Researcher: The target is a YgjP-like metallopeptidase domain-containing protein from Variovorax.

Target sequence: MSAAALRTLRYGDERIAFSLRVNPERQAQRIAIHVEPDGRVVVDVPRGVSEAVLQAGLQRRARWISVQLAAVRRRLVHTLPGARVSGASLLYLGRRYVLEVVVDESRDGSVHLSGGRIEVAVAHGEAARVQAVLDAWYRARAAVVMAARLAAIVPTLPWVRTLPPLRLRVTKRRWGSCSPSGCLTLNPTLVKASRECIDYVLIHELCHLQARGHGPRFQRLLEAQMPDWRRIKEQLDGWVDELMPP

Starting minibinder sequence: NDDDEDHDLTRAELKEALRGWKLLFKRRGAEEWARRVQIAIELNSVRAMEEMLFEAYEVFTALN

A model of the two together, with the target as the first chain:
Amino acid sequence: MSAAALRTLRYGDERIAFSLRVNPERQAQRIAIHVEPDGRVVVDVPRGVSEAVLQAGLQRRARWISVQLAAVRRRLVHTLPGARVSGASLLYLGRRYVLEVVVDESRDGSVHLSGGRIEVAVAHGEAARVQAVLDAWYRARAAVVMAARLAAIVPTLPWVRTLPPLRLRVTKRRWGSCSPSGCLTLNPTLVKASRECIDYVLIHELCHLQARGHGPRFQRLLEAQMPDWRRIKEQLDGWVDELMPP
Amino acid sequence: NDDDEDHDLTRAELKEALRGWKLLFKRRGAEEWARRVQIAIELNSVRAMEEMLFEAYEVFTALN
Repeated sequence: MSAAALRTLRYGDERIAFSLRVNPERQAQRIAIHVEPDGRVVVDVPRGVSEAVLQAGLQRRARWISVQLAAVRRRLVHTLPGARVSGASLLYLGRRYVLEVVVDESRDGSVHLSGGRIEVAVAHGEAARVQAVLDAWYRARAAVVMAARLAAIVPTLPWVRTLPPLRLRVTKRRWGSCSPSGCLTLNPTLVKASRECIDYVLIHELCHLQARGHGPRFQRLLEAQMPDWRRIKEQLDGWVDELMPP
Repeated sequence: NDDDEDHDLTRAELKEALRGWKLLFKRRGAEEWARRVQIAIELNSVRAMEEMLFEAYEVFTALN
């Protein structure tokens, strides 16, 4: 690491530490701001950049830097020092697991749950490969788990006669929806949430097969199936930033 | 082995889902699959029930 001194940028009540990296090849008066996976903020500057340009550039992007740092902090909350690939905290079915990366070409792409760990085997210990394997595993688990919860729930709902068609689609603003034809679309990221949260989303969307809005009829249907739904919704809303980052 | 720490769902949750699959297979006329699901429930093995859960999903979605 460079011996360059850390500096601070004030954004509201937050102090954001950053370091400068001088790049003589950089166009005059243009800066680049990098938020590293470990939470370091590095600002690439040309030689001789004025302090006024530096401060203006940082202030224009201060909100973006703050948002990026918050996202990094969420990813690192349970990470062991120095273990950016292994030791990360992962959510699955409302439980926290510790990521364990195993370099093993013969098991490349495999994922195994064992003793509170999610073990990912990869041929080479590249972070991008580990993330790709995890993403595929989450999507596959989402398909099976959500179908299983739907199968458990549908027989208990008098207005639902058959298993509705189920689609998985990553979205930015919704956990689920119900089409006019009765097709359910769920965000596969929901598989990270607890079983109760998954059930809540499913029951919510299934109530729409009988009640279009969120008025008294919808509320009666939902309360009959899940009397504690408000607590569960609050739980799910509280996890939104970790489960559905912007 | 009844206390497998590696299962995705609790034993109660596995049985609940499998009872749902059994009923859904019966409604579709797939009696052999409903019987297979019931056998997994009766074995009461977390691994057997998890395997049946995955298989039930694959088979049911393949039926028309």

Modeller: All structures and outcomes here are computed from predictions of the interface, not measured.

Researcher: What happens on changing the binder's aspartate 6 to asparagine?

Modeller: Predicted affinity stays about the same, so Asp6 remains. In this loop, aspartate has no stable partner, whereas asparagine's amide hydrogen-bonds to the backbone of target Leu113 and Gly115, with no evident benefit.

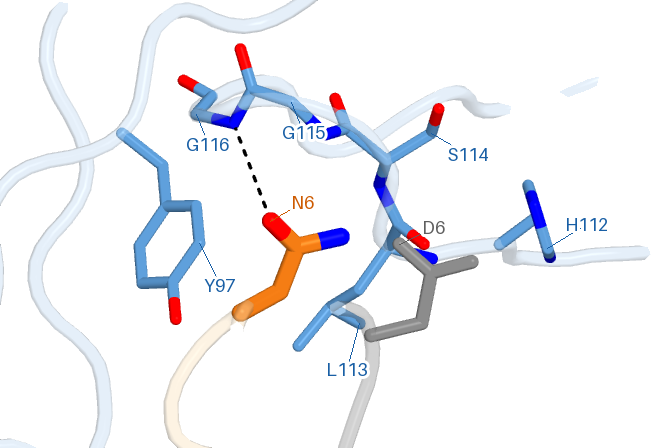
Aspartate 6 to asparagine near target Leu113 and Gly115, with the old side chain gray, the new one orange and target residues blue. Each close-up shows one of several predicted models, with close polar atoms joined by dashes; the discussion ignores those that don't recur across predictions.

Researcher: And aspartate 6 to glutamate?

Modeller: The modelled interaction is again essentially unchanged, and the mutation is not kept. The longer acid finds no lasting partner either. Contacts appear elsewhere, including binder Glu50 against target Val144, but bring no net advantage.

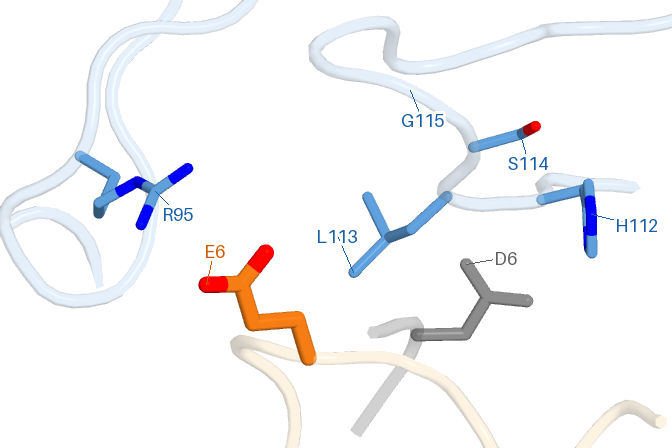
Aspartate 6 to glutamate, with target Arg95, His112 and Leu113.

Researcher: What about leucine 9 to tyrosine together with leucine 53 to lysine?

Modeller: That pair is expected to reduce affinity sharply and is dropped. Binder Leu9, in the loop, only grazes target Leu93, while Leu53 in helix 3 rests on target Ala148. The mutant cannot be placed reliably. Burying a charge against alanine could be costly, but either mutation may contribute.

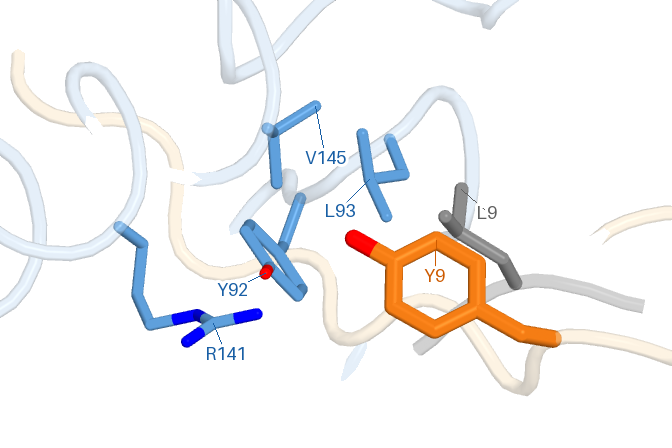
Leucine 9 to tyrosine, overlaid on the earlier pose beside target Tyr92, Leu93 and Val145.

Researcher: How does glutamate 16 to arginine fare with phenylalanine 60 to valine?

Modeller: Expected affinity hardly moves, so neither is retained. In helix 1, binder Glu16 forms a salt bridge with target Arg149, whereas arginine merely brushes target Ala152. In helix 3, valine loses Phe60's packing against target Leu163. The binder shifts and its Glu13 pairs with Arg149 instead, which may compensate.

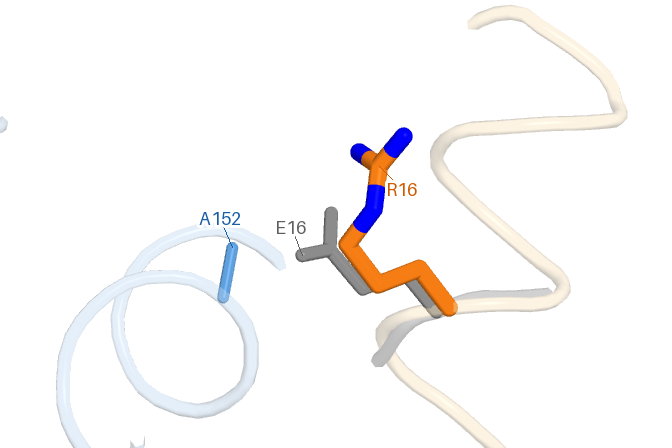
Glutamate 16 to arginine near target Ala152, with the old binder superimposed on the new pose.

Researcher: What comes of arginine 27 to glycine plus leucine 53 to glutamate?

Modeller: The modelled interaction gets far weaker, so the starting design stands. Binder Arg27 lightly touches target Pro155 and Arg161, but the mutant has no dependable pose to compare. Glycine may loosen helix 1, and glutamate would bring a charge to the nonpolar target Ala148. Their effects cannot be separated here.

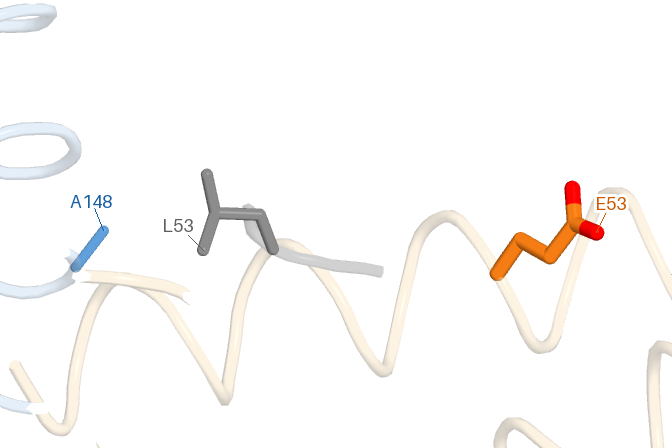
Leucine 53 to glutamate, overlaid on the earlier pose beside target Ala148.

Researcher: What does aspartate 8 to glycine do?

Modeller: It is expected to enhance affinity, making this the best design so far. Binder Asp8 packs against and hydrogen-bonds to target Tyr92, and forms a salt bridge with target Arg141. Glycine only skims Tyr92 and its surroundings, while binder Glu16 gains a salt bridge to target Arg195. The local losses don't explain the improvement, though a more flexible loop may let the binder settle better.

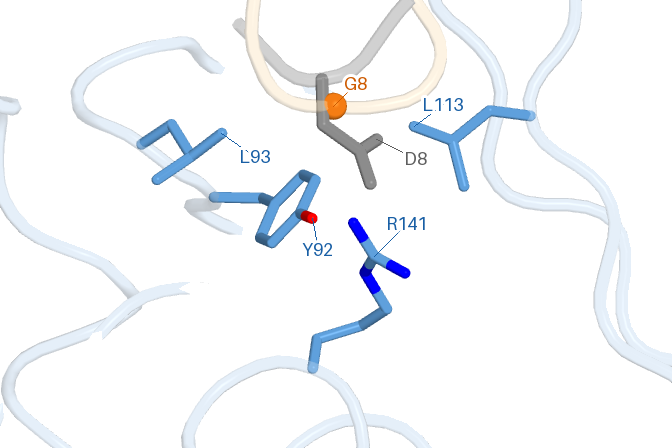
Aspartate 8 to glycine, with target Tyr92, Leu93, Leu113 and Arg141.

Researcher: With Gly8 carried forward, what about glycine 20 to methionine and glutamate 50 to tryptophan?

Modeller: A large reduction in affinity is predicted, and both are discarded. Binder Gly20 in helix 1 lies close to target Ala151 and Pro155, and Glu50 in helix 3 forms a salt bridge with target Arg141. No trustworthy complex emerges for the mutant. Methionine may crowd the interface, and tryptophan cannot keep the charge pair, so either could be responsible.

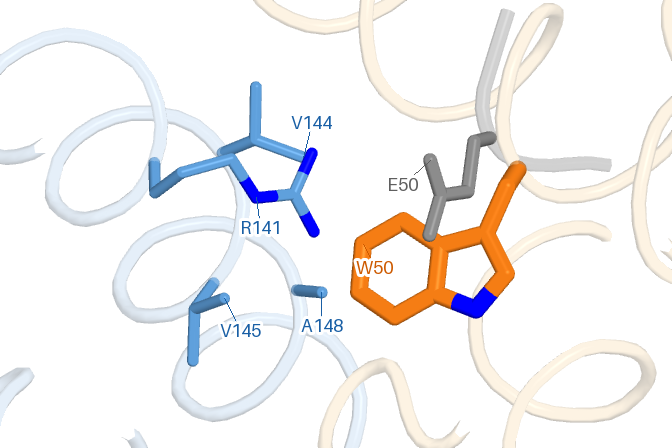
Glutamate 50 to tryptophan, with target Arg141, Val144, Val145 and Ala148.

Researcher: And arginine 27 to leucine with glutamate 50 to methionine?

Modeller: This also makes the modelled interaction much weaker and is set aside. Binder Arg27 has only a glancing contact with target Pro155, and the mutant's placement is uncertain. Both mutants lacking Glu50 fare badly, suggesting that its bridge to target Arg141 matters, although neither isolates it.

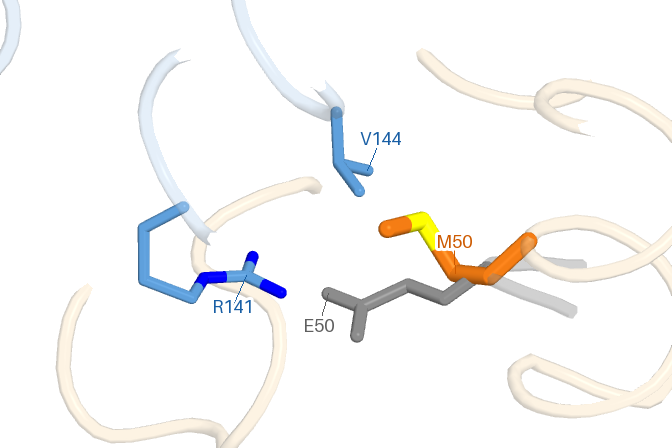
Glutamate 50 to methionine beside target Arg141 and Val144.

Researcher: What about leucine 53 to lysine alone?

Modeller: By itself it is expected to reduce affinity greatly, so Leu53 stays. Leucine covers target Ala148, while lysine leaves the binder without a convincing position. This nonpolar spot probably cannot repay the cost of stripping water from a charge, which also fits both earlier double mutants charged at this position.

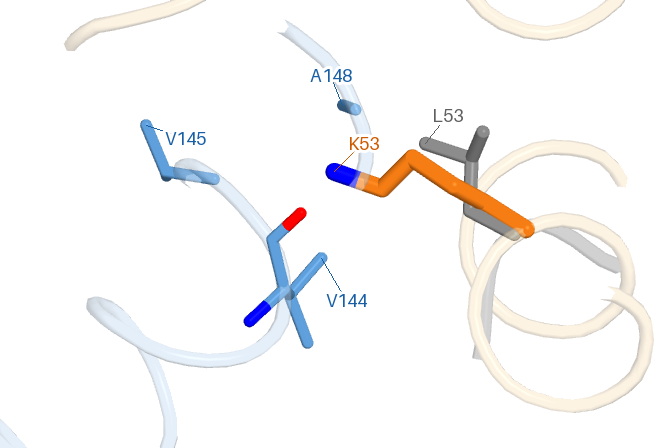
Leucine 53 to lysine, overlaid on the earlier pose with target Val144, Val145 and Ala148.

Researcher: How does phenylalanine 54 to methionine turn out?

Modeller: The modelled interaction gets stronger, and Met54 joins the best design so far. From helix 3, phenylalanine scarcely reaches target Val144, whereas methionine packs against both Ala143 and Val144, perhaps because a flexible chain follows the surface better than a rigid ring. Binder Tyr57 also gains contact with target Leu166, and binder Trp21 and Asn64 hydrogen-bond to the target backbone.

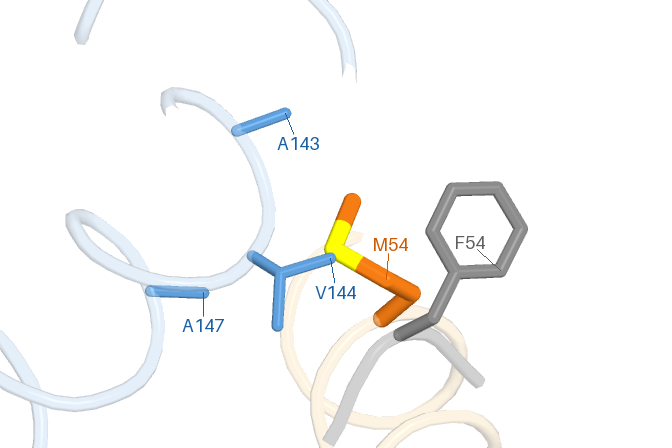
Phenylalanine 54 to methionine, with target Ala143, Val144 and Ala147.

Researcher: What is the effect of glutamate 16 to aspartate?

Modeller: Little change in affinity is expected, and Glu16 is retained. The shorter acid turns the salt bridge with target Arg149 and the packing against target Ala152 into marginal contacts. As the arginine mutant also suggests, this position seems tolerant.

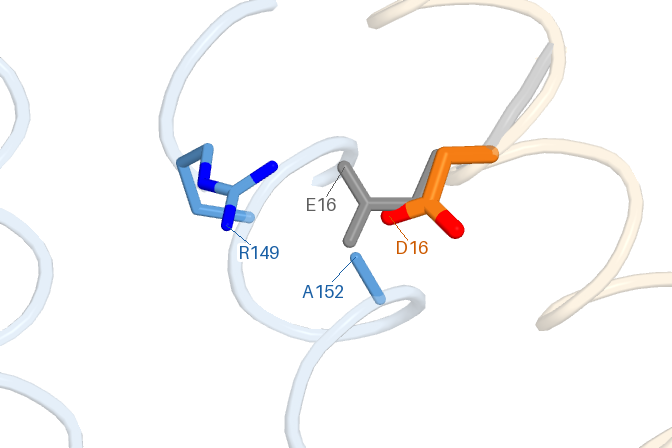
Glutamate 16 to aspartate near target Arg149 and Ala152, with the old binder superimposed on the new pose.

Researcher: And alanine 17 to isoleucine?

Modeller: The modelled interaction becomes far weaker, so alanine stays. Binder Ala17 in helix 1 sits against target Ala148, and with isoleucine no reliable arrangement is found. Facing alanines let helices approach closely, so a bulky branched side chain probably wedges them apart.

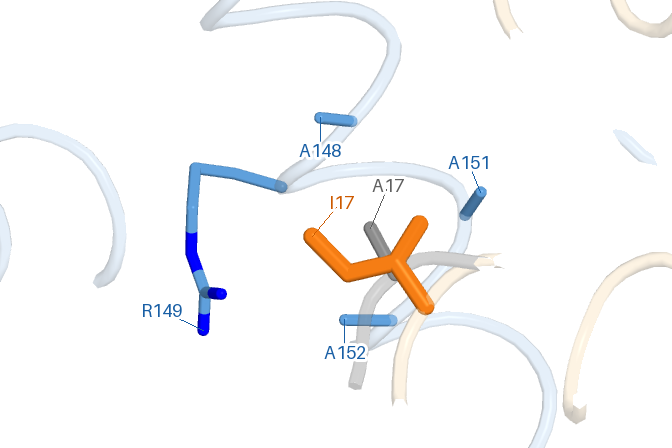
Alanine 17 to isoleucine, with target Ala148, Arg149, Ala151 and Ala152.

Researcher: What follows from leucine 24 to proline?

Modeller: Predicted affinity is sharply reduced, and the mutation is rejected. Binder Leu24 lies against target Pro155, while the mutant's contacts are uncertain. Proline lacks the backbone hydrogen that helical hydrogen bonding needs, so it may distort helix 1 as well as remove leucine's packing.

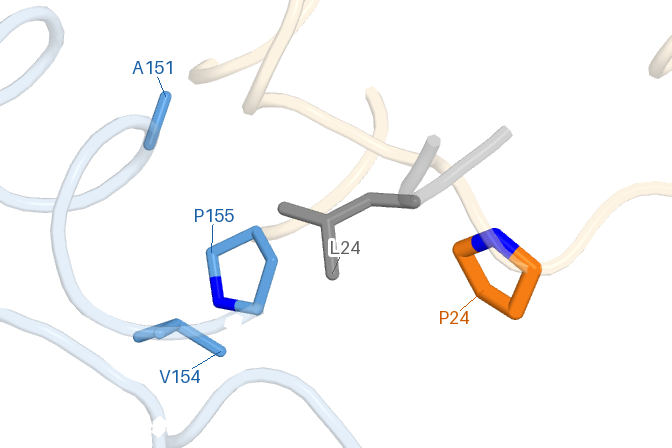
Leucine 24 to proline, overlaid on the earlier pose with target Ala151, Val154 and Pro155.

Researcher: How about leucine 9 to asparagine?

Modeller: That is expected to reduce affinity severely, so Leu9 remains. In the best design so far, this loop residue packs against target Val145. Asparagine is similar in size but polar, and yields no credible pose. Leucine may be a hydrophobic anchor, and the earlier tyrosine may fit poorly too, though its effect is not isolated.

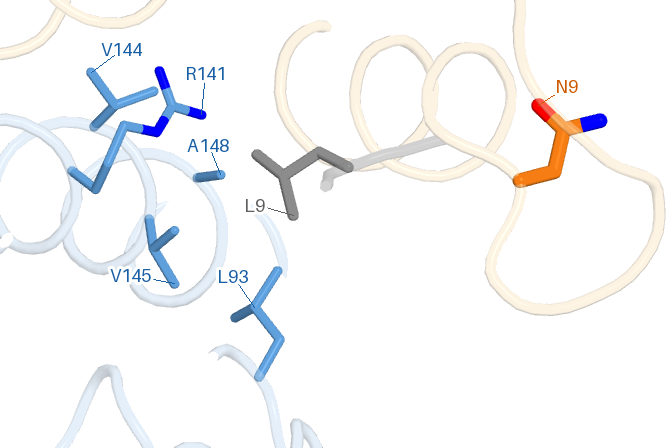
Leucine 9 to asparagine, overlaid on the earlier pose with target Leu93, Val144 and Val145.

Researcher: What happens with tryptophan 21 to phenylalanine?

Modeller: Enhanced affinity is predicted, and Phe21 is carried forward. The smaller ring in helix 1 keeps the packing against target Ala151 and Leu163 but gives up tryptophan's hydrogen bond to the backbone of target Ala147. Binder Arg27 gains one to the backbone of target Pro155. Nonpolar fit seems to matter more here than the ring's hydrogen bond.

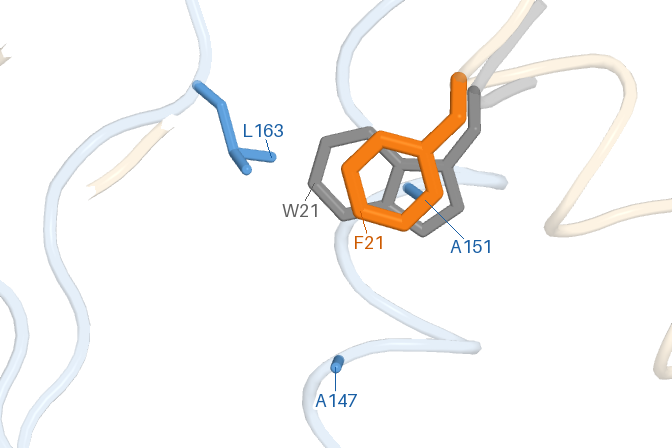
Tryptophan 21 to phenylalanine, with target Ala147, Ala151 and Leu163.

Researcher: And aspartate 6 to glutamate combined with histidine 7 to aspartate?

Modeller: The modelled interaction is about as strong as before, so neither is adopted. Binder residue 6 trades the packing it now has against target Leu113 for a hydrogen bond from its backbone to target Arg95. Residue 7 leaves target Tyr92 and Arg141 for Tyr97 and Leu113. The loop appears to have comparable alternative arrangements.

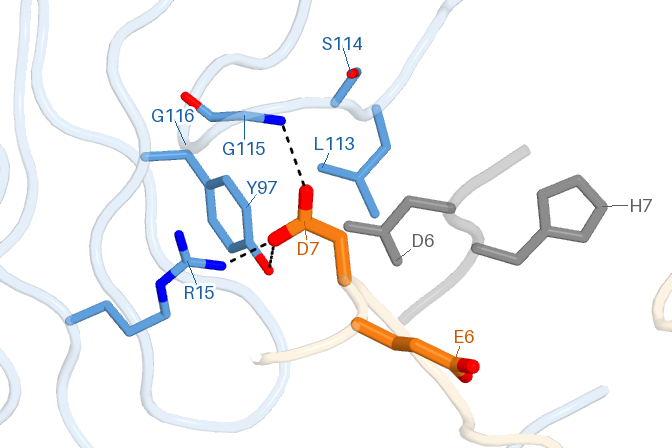
Histidine 7 to aspartate and aspartate 6 to glutamate near target Tyr97 and Leu113, with the old binder superimposed on the new pose.

Researcher: What about leucine 53 to isoleucine with phenylalanine 60 to leucine?

Modeller: Together they are expected to enhance affinity, and both are kept. Binder residue 53 moves its packing from target Val144 and Ala148 to Ala147 and Ala148, while Leu60 preserves the contact with target Leu163. Binder Glu5, Leu24 and Thr61 gain contacts with target His112, Val154 and Leu163, respectively. Reshaping helix 3's face while keeping it nonpolar may improve the fit, but neither mutation can be credited alone.

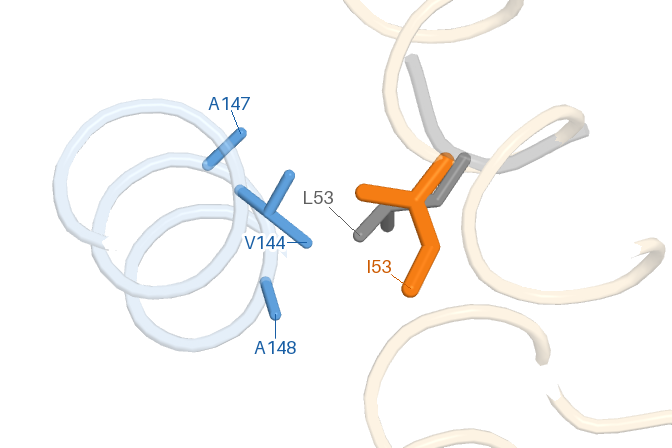
Leucine 53 to isoleucine, with target Val144, Ala147 and Ala148.

Researcher: Which design is best overall?

Modeller: The one combining Gly8, Phe21, Ile53, Met54 and Leu60. Its interface is predicted with confidence, and its modelled interaction is far stronger than the starting design's.

Its sequence is: NDDDEDHGLTRAELKEALRGFKLLFKRRGAEEWARRVQIAIELNSVRAMEEMIMEAYEVLTALN

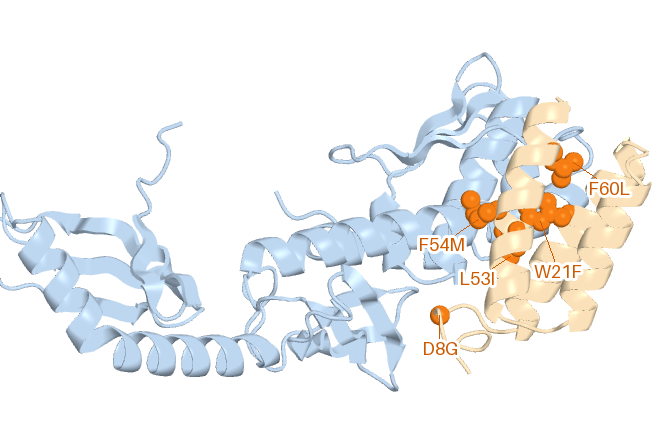
The whole final complex, with the target pale blue, the binder pale orange and side chains that differ from the start as orange spheres.

Researcher: What does this target want from a binder?

Modeller: The predictions favor a closely fitting nonpolar face over the target's alanine-rich helix, from Ala143 to Pro155, and its nearby Leu163. On binder helix 1, that means a small alanine at 17, phenylalanine in preference to tryptophan at 21, and leucine at 24. On helix 3, they favor methionine at 54 and isoleucine at 53 paired with leucine at 60, with Tyr57 packing alongside. In the loop, they prefer glycine at 8 and leucine at 9.

Around this core, binder acids meet target Arg141, Arg149 and Arg195. Glu50 looks worth keeping, as does the small Gly20, though the evidence for both comes from double mutants. Binder positions 6, 7 and 16 tolerate the mutations tried, and an extra hydrogen bond alone promises little. The predictions disfavor charge at 53, bulk at 17, proline at 24 and a polar side chain at 9.